Target, the Fe2OG dioxygenase domain-containing protein from Coccomyxa: MAAHATQNKERIKAVLLEVFGASDDEEDDVKQHAIIEGSHHCPNVVSDAMQEAVMKGIAAEGWFDDDGMNQAMCFGSLPVWATKLASTLPAHLFSKQIQGRTPVFDQLTANAYESGDGICAHVDLDRFEDGIAIVSLGSSAVMDFTRGSCHERLLLRPGDVLLLEGEARYKWKHGIASVASEQYGGQHIQRGRRISVTFRKLVPEN

Starting binder, a 76-residue minibinder: MMKITAKFKPRKNEKELFEKIMDLAYYLAAKGIITTFLIYPEDGKRYANVELKGDEKDLEKIIKIGEKLIEDVEEI

Backbone model:
């Protein structure tokens, strides 16, 4: 318990310190005017009924039943609950090239976060096309976006959809701090169990 | 519909693991097989379990031929 957990925590904390700038310098007023080009934050667009149906669908998959299982990547065909969810996403906000493709998404990744869990800052693999949709479920979390010396933060609440294209997809790293609680614009955010469902499309091979 | 579970061989780092996951996912999707990779950390390494769903004859054919799965998975 102690040695392995401590080593993983220190490793995660080291990466998060690189991602986080001086958090005290990031006032709500400044964040309200910040723009991450190519991001579309769509608050509360997934209905309560759909959120419940998705959470039940994920539970029925059994992906996260075993200790430590916290990420599932589906390829080939999406579960029925996922295709229903995808059909409700505001894909019309993407550029014409993305929204016009068939299908818009053909891949899904679900991530399960407990209190204290995060994900290191990254840009999604080049093997995925432009145009990513992130659906937030369960609990709220702050997503950090970094690009060079720029650092932006975005609160994602259950039912929110975040679309990433262009610079948001390829130039900004995104991640979630490994903390049990955090501040967003003076608001205290208590981390709980969060599930994200991320929709992507595979770049064609050859 | 038949379901088969196998363990993906461990890789040194996450980038190598995800590249191999993508290679296998592309290959199996082209054959109409649904894949789900369940990814987890253990002892400083990254592991994935892979679940394959498809027609019995398609899955039996892939297993029997020993195609790309032999290089990337164990415990079929």
């Amino acid at each position: 318990m102690a040695a392995h957990a401590t080593q993983n925590k220190e490793r995660i904390k080291a990466v998060l310190l690189e991602v986080f700038g001086a958090s005290d310098d990031e006032e709500d007023d400044v964040k309200q005017h910040a723009i991450i080009e190519g991001s579309h934050h769509c608050p509360n667009v997934v209905s309560d009924a759909m959120q419940e149906a998705v959470m039940k669908g994920i539970a029925a998959e059994g992906w996260f039943d075993d200790d430590g299982m916290n990420q599932a990547m589906c390829f080939g065909s999406l579960p029925v609950w996922a295709t229903k969810l995808a059909s409700t996403l505001p894909a019309h906000l993407f550029s014409k090239q993305i929204q016009g493709r068939t299908p818009v998404f053909d891949q899904l990744t679900a991530n399960a976060y407990e209190s204290g869990d995060g994900i290191c800052a990254h840009v999604d693999l080049d093997r995925f096309e432009d145009g990513i949709a992130i659906v937030s479920l369960g609990s709220s979390a702050v997503m950090d976006f970094t690009r060079g010396s720029c650092h932006e933060r975005l609160l994602l609440r259950p039912g929110d959809v975040l679309l990433l294209e262009g610079e948001a997809r390829y130039k900004w790293k995104h991640g979630i701090a490994s903390v049990a609680s955090e501040q967003y614009g003076g608001q205290h955010i208590q981390r709980g169990r969060r599930i994200s469902v991320t929709f992507r499309k595979l770049v064609p091979e050859n | 519909m038949m379901k088969i579970t196998a363990k993906f061989k461990p890789r040194k780092n996450e980038k190598e693991l995800f590249e191999k996951i993508m290679d296998l996912a592309y290959y199996l999707a082209a054959k109409g097989i649904i894949t789900t990779f369940l990814i987890y950390p253990e002892d400083g390494k990254r592991y994935a379990n892979v679940e394959l769903k498809g027609d019995e004859k398609d899955l039996e054919k892939i297993i029997k031929i020993g195609e790309k799965l032999i290089e990337d998975v164990e415990e079929i």

The site on the target is an exposed strand, Asn70 to Phe75, with loops around it that contribute Trp63, Gly68, Met69, Ser77, Leu125, Arg127, Phe128, Leu202 and Glu205. The binder meets it with two elements. Strand 2 pairs backbone to backbone with the target's strand, through Thr35, Phe37 and Ile39. Helix 1 lies across the neighbouring side chains, where Glu19 and Asp23 form salt bridges with the target's Arg127.

Structures and effects alike are computed: each effect reflects how a structure prediction model rates the interface, and nothing has been measured. Each variant is compared with the reference, the best design so far.

## Phe18His/Tyr26Ala/Leu38Val

What happens when three side chains shrink or turn polar at once? In the reference, Phe18 packs against the target's Met73, and Leu38 against Trp63 and Ala72. Tyr26 is the busiest, touching Arg127, Leu202, Val203 and Glu205 and hydrogen-bonding to the backbone of Arg127 and Val203.

Computed binding goes up, and all three substitutions join the reference. His18 now hydrogen-bonds to the target's Gln71, a plausible polar match. Ala26 keeps only Glu205, while Val38 touches Trp63 and Met69. The variant doesn't show which substitution helps.

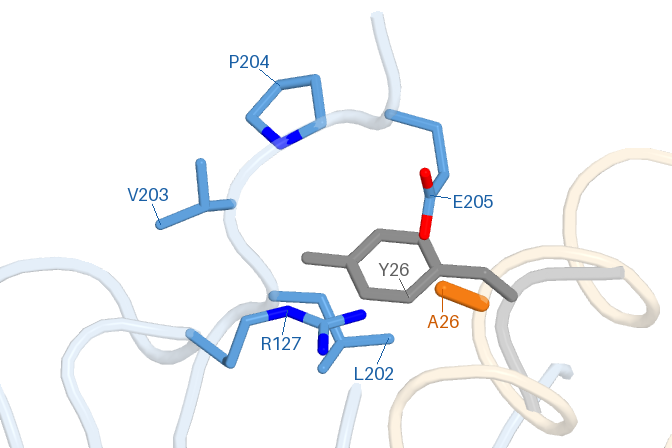
Tyr26Ala, old side chain gray and new one orange, with the target's Arg127, Leu202, Val203, Pro204 and Glu205 in blue. Dashes in these pictures mark polar contacts in a single prediction; a bond that most other predictions lack is treated as absent in the text.

## Tyr27Phe/Thr35Ile

Can a greasier helix and strand do better? Tyr27 only grazes the target's Glu205, and Thr35 pairs with Phe75 through its backbone.

Predicted affinity decreases, so the reference stands. Phe27 loses its slight contact. Ile35 keeps the backbone pairing and adds packing on the target's Phe75, so the contacts alone don't explain the drop.

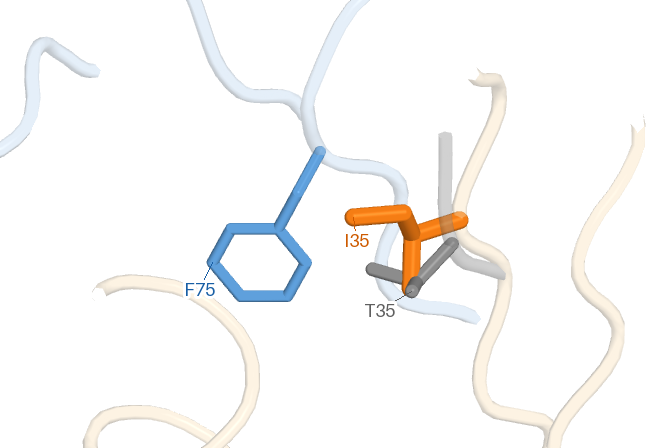
Thr35Ile beside the target's Phe75.

## Glu19Ile/Thr35Trp/Thr36Met

What if three polar residues become large or greasy ones? Glu19 packs on the target's Leu125 and forms a salt bridge with Arg127. Thr35 pairs with Phe75, and Thr36 sits against Trp63 and Cys74.

The predicted effect is strongly negative, and none of the three is kept. Trp35 and Met36 hold their neighbours, but Ile19 has no lasting contact with the target. Losing the charge pair with Arg127 may be part of the cost.

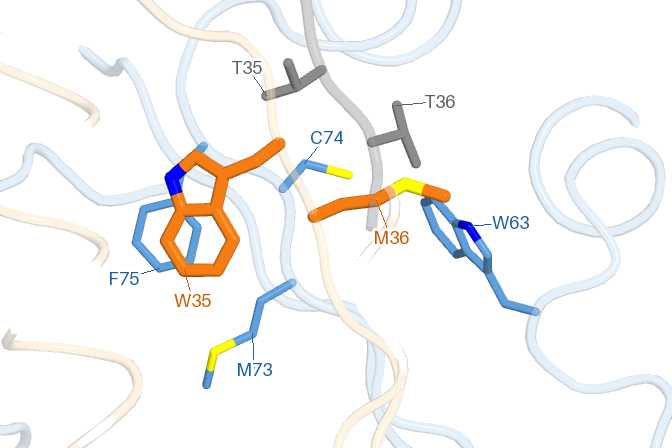
Thr36Met and Thr35Trp with the target's Trp63, Met73, Cys74 and Phe75.

## Lys15Leu/Phe37Lys

Does it matter which of these two positions is charged and which is greasy? Lys15 rests on the target's Leu125. Phe37, mid-strand, pairs with Met73 through its backbone and packs on Phe75.

It seems to matter a great deal: computed binding goes down sharply, and the reference is unchanged. The model no longer settles on a reliable placement, so new contacts can't be read. A likely reason is that a charged lysine suits the greasy surroundings of Phe75 poorly.

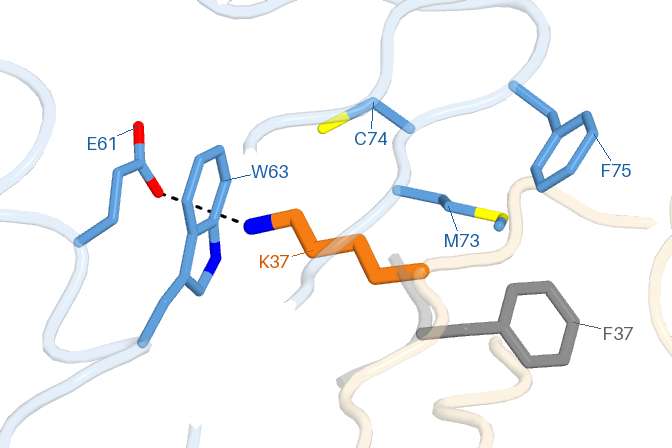
Phe37Lys with the target's Glu61, Trp63, Met73, Cys74 and Phe75.

## Ala25Gly/Ala26Arg

Would a long, charged side chain reach more of the target from position 26? Ala26 touches Glu205, and its neighbour Ala25 packs on Phe75.

Predicted affinity stays about the same, so neither substitution is adopted. Arg26 keeps Glu205 and hydrogen-bonds to the backbone of the target's Val203, but it also sits near Arg127, which carries the same charge. Gain and cost may cancel. Gly25 has little left to offer Phe75.

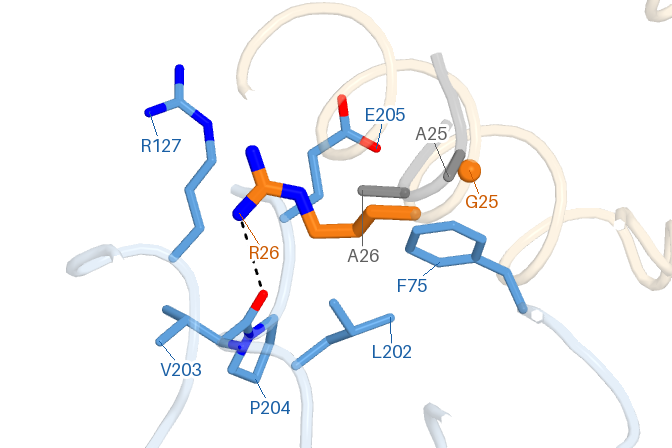
Ala26Arg and Ala25Gly with the target's Phe75, Arg127, Leu202, Val203, Pro204 and Glu205.

## His18Arg/Ile21Val

Can position 18 take a full positive charge while position 21 gets smaller? His18 hydrogen-bonds to the target's Gln71, and Ile21 packs on Met73 and Phe75.

The predicted effect is negative, and large. The reference keeps His18 and Ile21. With no dependable pose for the variant, its contacts can't be compared, and the two substitutions can't be told apart.

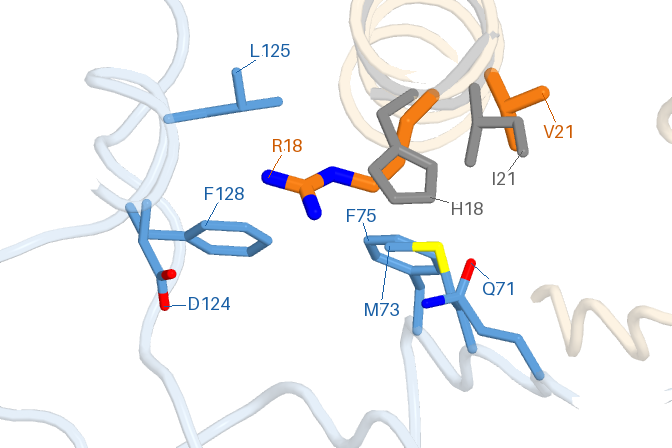
His18Arg and Ile21Val, the variant laid onto the earlier design's pose, with the target's Gln71, Met73, Phe75, Asp124, Leu125 and Phe128.

## Met22Val/Ile70Lys

What does trimming a well-buried methionine do? Met22 packs on the target's Phe75, Arg127, Phe128 and Leu202, and its backbone hydrogen-bonds to Arg127. Ile70, on helix 3, is clear of the target.

Computed binding goes up, and both substitutions carry forward. Val22 keeps Phe75, Arg127 and Phe128 but loses Leu202 and the hydrogen bond, while Ala30 now touches Glu205. Lys70 still makes no contact. The contacts don't account for the gain.

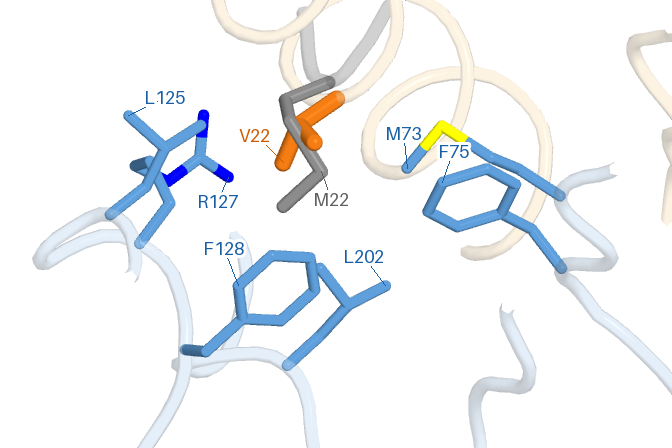
Met22Val with the target's Met73, Phe75, Leu125, Arg127, Phe128 and Leu202.

## Glu19Asp/Ile34Thr/Ile39Lys

How much does the binder's strand rely on greasy side chains? Ile39 packs on the target's Gln71 and Met73 while its backbone pairs with Asn70 and Gln71. Ile34 touches Ser77, and Glu19 touches Leu125.

Predicted affinity decreases by a large margin, so the reference holds. Asp19 keeps Leu125, and Thr34 even adds a hydrogen bond to the backbone of Ser77. Lys39, however, loses Met73 and the pairing with Asn70. A charge beside Met73 is a reasonable suspect.

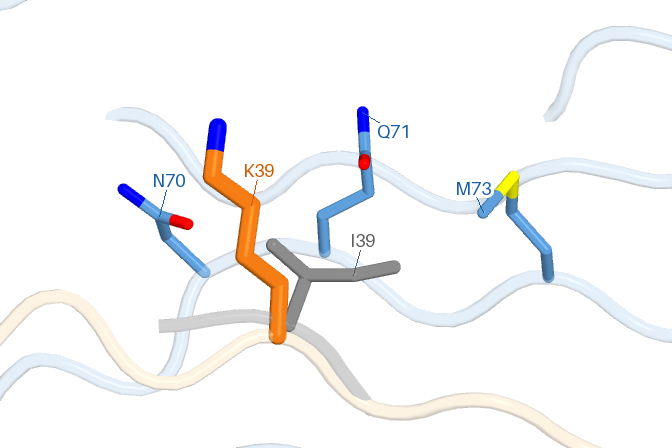
Ile39Lys with the target's Asn70, Gln71 and Met73.

## His18Lys/Val22Lys

Could two lysines on the helix find partners? His18 hydrogen-bonds to the target's Gln71, while Val22 nestles among Phe75, Arg127 and Phe128.

Computed binding goes down heavily, and neither lysine is kept. Lys18 retains its hydrogen bond to Gln71. Lys22 gives up all three of its neighbours for Met73 and Leu125, perhaps because a positive charge fits badly near greasy residues and Arg127.

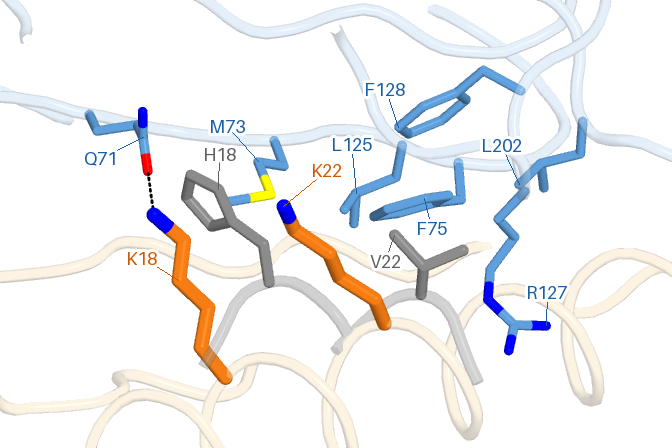
Val22Lys and His18Lys with the target's Gln71, Met73, Phe75, Leu125, Arg127, Phe128 and Leu202.

## Ile39His/Tyr40Thr

Do extra hydrogen bonds make up for lost greasy surface? Ile39 packs on the target's Gln71 and Met73, its backbone paired with Asn70 and Gln71. Tyr40 lies on Met69.

Apparently not here: the predicted effect is strongly negative, and the reference stays. His39 keeps the backbone pairing and hydrogen-bonds to Gln71, and Thr40 hydrogen-bonds to the backbone of Gly68. What disappears is position 39's contact with the target's Met73, a plausible cost.

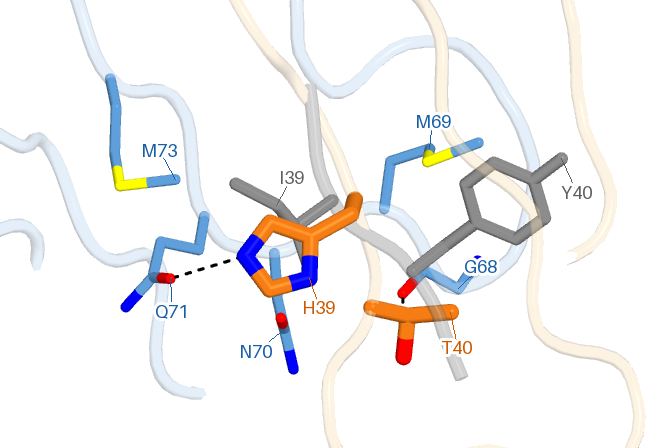
Ile39His and Tyr40Thr with the target's Gly68, Met69, Asn70, Gln71 and Met73.

## Ala26Ile/Thr36Val

Is there room for more greasy bulk at 26 and 36? Ala26 touches the target's Glu205, and Thr36 packs on Trp63 and Cys74.

Predicted affinity decreases greatly, so Ala26 and Thr36 remain. Ile26 exchanges Glu205 for Arg127 and Leu202, and Val36 keeps both of its neighbours. These contacts look adequate and don't explain the fall.

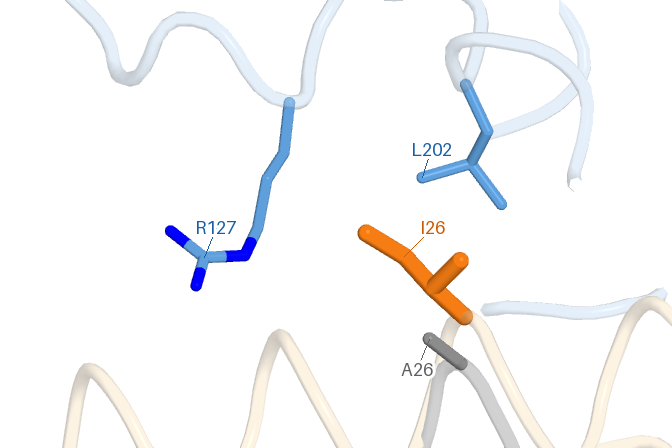
Ala26Ile, the old binder laid onto the new pose, with the target's Arg127 and Leu202.

## Thr36Leu/Phe37Tyr

Will position 37 accept a different aromatic ring? Phe37 packs on the target's Phe75 and pairs with Met73. Thr36 touches Trp63 and Cys74.

Computed binding goes down by a wide margin, and the reference is untouched. Tyr37 keeps its contacts and adds packing on Met73, but Leu36 loses Cys74, and His18 loses its hydrogen bond to Gln71. Those losses may contribute.

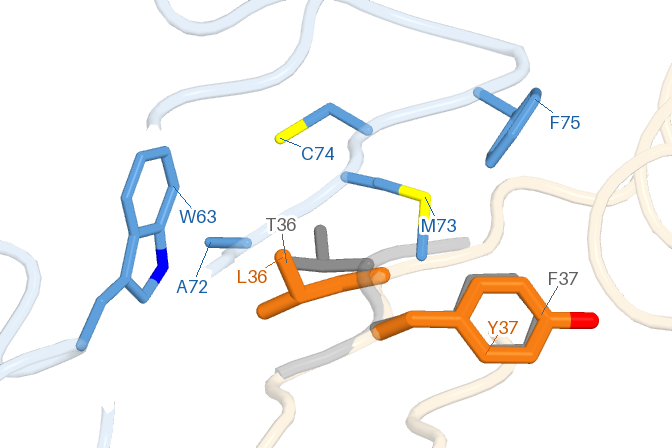
Phe37Tyr and Thr36Leu with the target's Trp63, Ala72, Met73, Cys74 and Phe75.

## Thr35Val/Thr36Ile/Ile39Leu

What if the strand swaps its threonines for branched, greasy residues and reshapes position 39? Thr35 pairs with the target's Phe75, Thr36 packs on Trp63 and Cys74, and Ile39 covers Gln71 and Met73.

The predicted effect is negative and large, so nothing is adopted. All the backbone pairing survives. Leu39 loses Met73, though, and the unchanged Phe37 loses Phe75, so weaker greasy contact may be to blame.

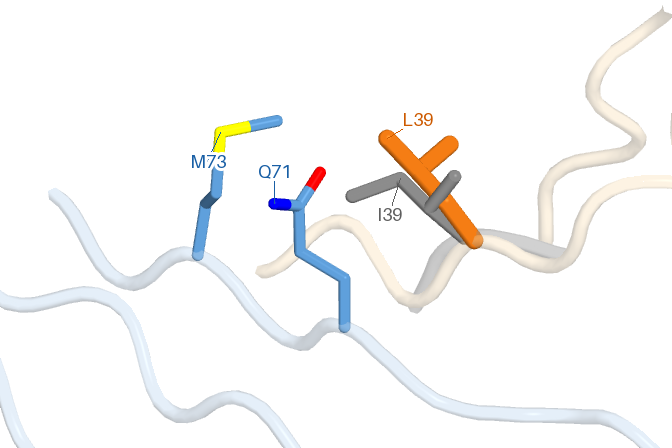
Ile39Leu with the target's Gln71 and Met73.

## Asp23His/Tyr27Asn

Can position 23 do without its negative charge? Asp23 forms a salt bridge with the target's Arg127, and Tyr27 just brushes Glu205.

Predicted affinity decreases, and both original residues stay. His23 reaches Arg127 only through a backbone hydrogen bond. Asn27 hydrogen-bonds to Arg127 and packs on Glu205, which evidently doesn't compensate. The lost salt bridge is the likeliest reason.

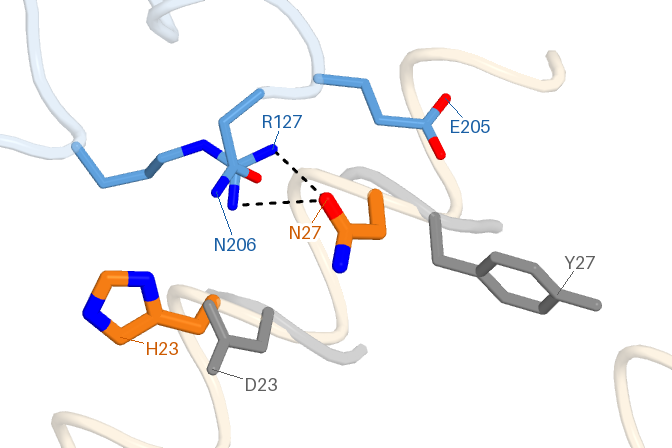
Asp23His and Tyr27Asn with the target's Arg127, Glu205 and Asn206.

## Glu19Phe/Pro41Tyr

Do aromatic rings help at the edges of the interface? Glu19 packs on the target's Leu125, and Pro41 on Gly68.

Computed binding goes down markedly, leaving the reference as it was. Phe19 still packs on Leu125, and Tyr41 gains backbone pairing with Gly68, while Ile21 loses Met73. The contacts don't explain so large a drop.

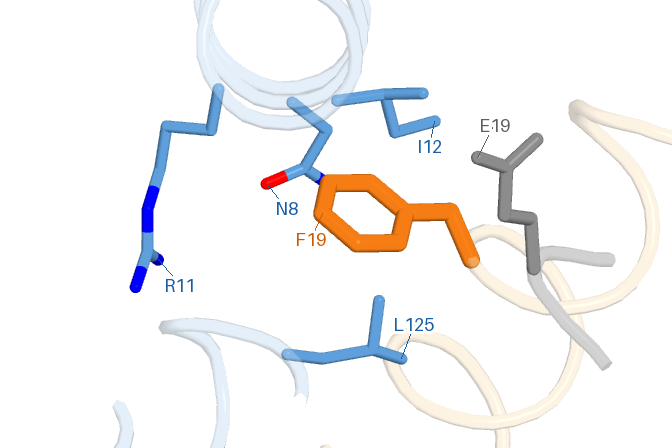
Glu19Phe, the old binder laid onto the new pose, with the target's Asn8, Arg11, Ile12 and Leu125.

## Ile34Met/Pro41Ala

How sensitive are the two ends of the strand? Ile34 packs on the target's Ser77, and Pro41 on Gly68.

Predicted affinity barely moves, and the reference is retained. Met34 still covers Ser77, one greasy side chain standing in for another. Ala41 gains backbone pairing with Gly68, but Ile21 loses Met73.

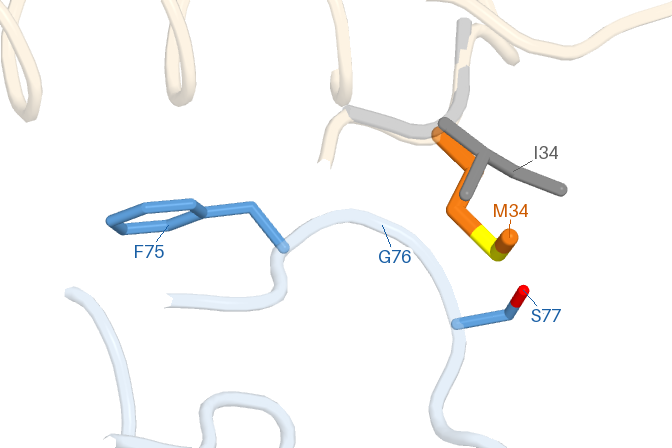
Ile34Met with the target's Phe75, Gly76 and Ser77.

## Ile39Leu/Pro41Arg

What does Leu39 do when Thr35 and Thr36 are left alone and Pro41 becomes arginine? Ile39 packs on the target's Gln71 and Met73 and pairs with Asn70 and Gln71. Pro41 touches Gly68.

Computed binding goes up, and both substitutions enter the reference. Leu39 keeps every contact this time. Arg41 pairs with Gly68 through its backbone, as Ala41 did without any gain, so that pairing alone is unlikely to be the cause. His18 also reaches Met73, and Ala26 reaches Leu202, which may help.

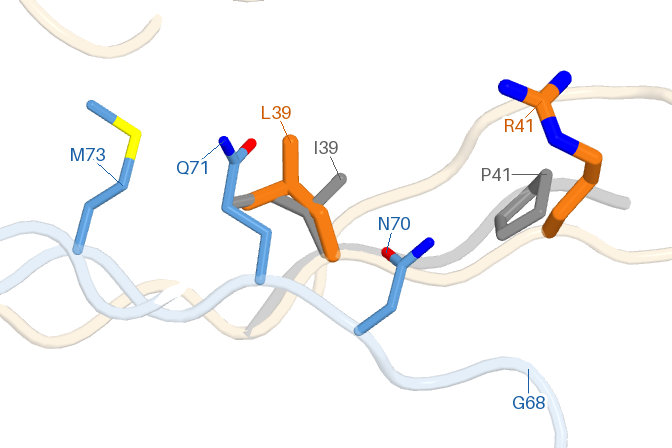
Ile39Leu and Pro41Arg with the target's Gly68, Asn70, Gln71 and Met73.

## The final design

This last reference is the best of the series, with a predicted affinity far above the starting binder's. It carries Phe18His, Met22Val, Tyr26Ala, Leu38Val, Ile39Leu, Pro41Arg and Ile70Lys.

Final binder: MMKITAKFKPRKNEKELHEKIVDLAAYLAAKGIITTFVLYREDGKRYANVELKGDEKDLEKIIKIGEKLKEDVEEI

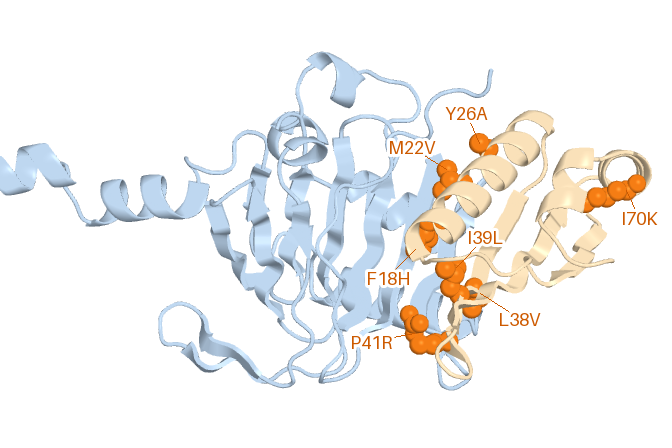
The whole final complex, target pale blue and binder pale orange, with the side chains that differ from the start as orange spheres.

## What this target wants from a binder

The predictions favor a strand that pairs with the target's Asn70 to Phe75 and shows it greasy side chains at 37 and 39. Phe37 suits Phe75; lysine and tyrosine there both came with large drops. Position 39 wants a greasy residue that reaches Met73, not lysine or histidine. Leucine works only in the right company. Threonine is the safest choice at 35 and 36, since every greasy replacement came in a losing variant, though never alone.

On the helix, the predictions favor Asp23 opposite the target's Arg127, and Glu19 nearby, although no variant isolates either. Position 22 wants a compact, greasy residue, and position 18 a histidine near Gln71 rather than lysine or arginine. Small alanine serves well at 26, where arginine brought no gain and isoleucine came with a large loss.

The things to avoid are charge against the greasy patch around Met73 and Phe75, and the assumption that more contacts mean tighter predicted binding. Several variants gained contacts and still fell. Most substitutions were tested together, so these preferences are best treated as leads to test one at a time.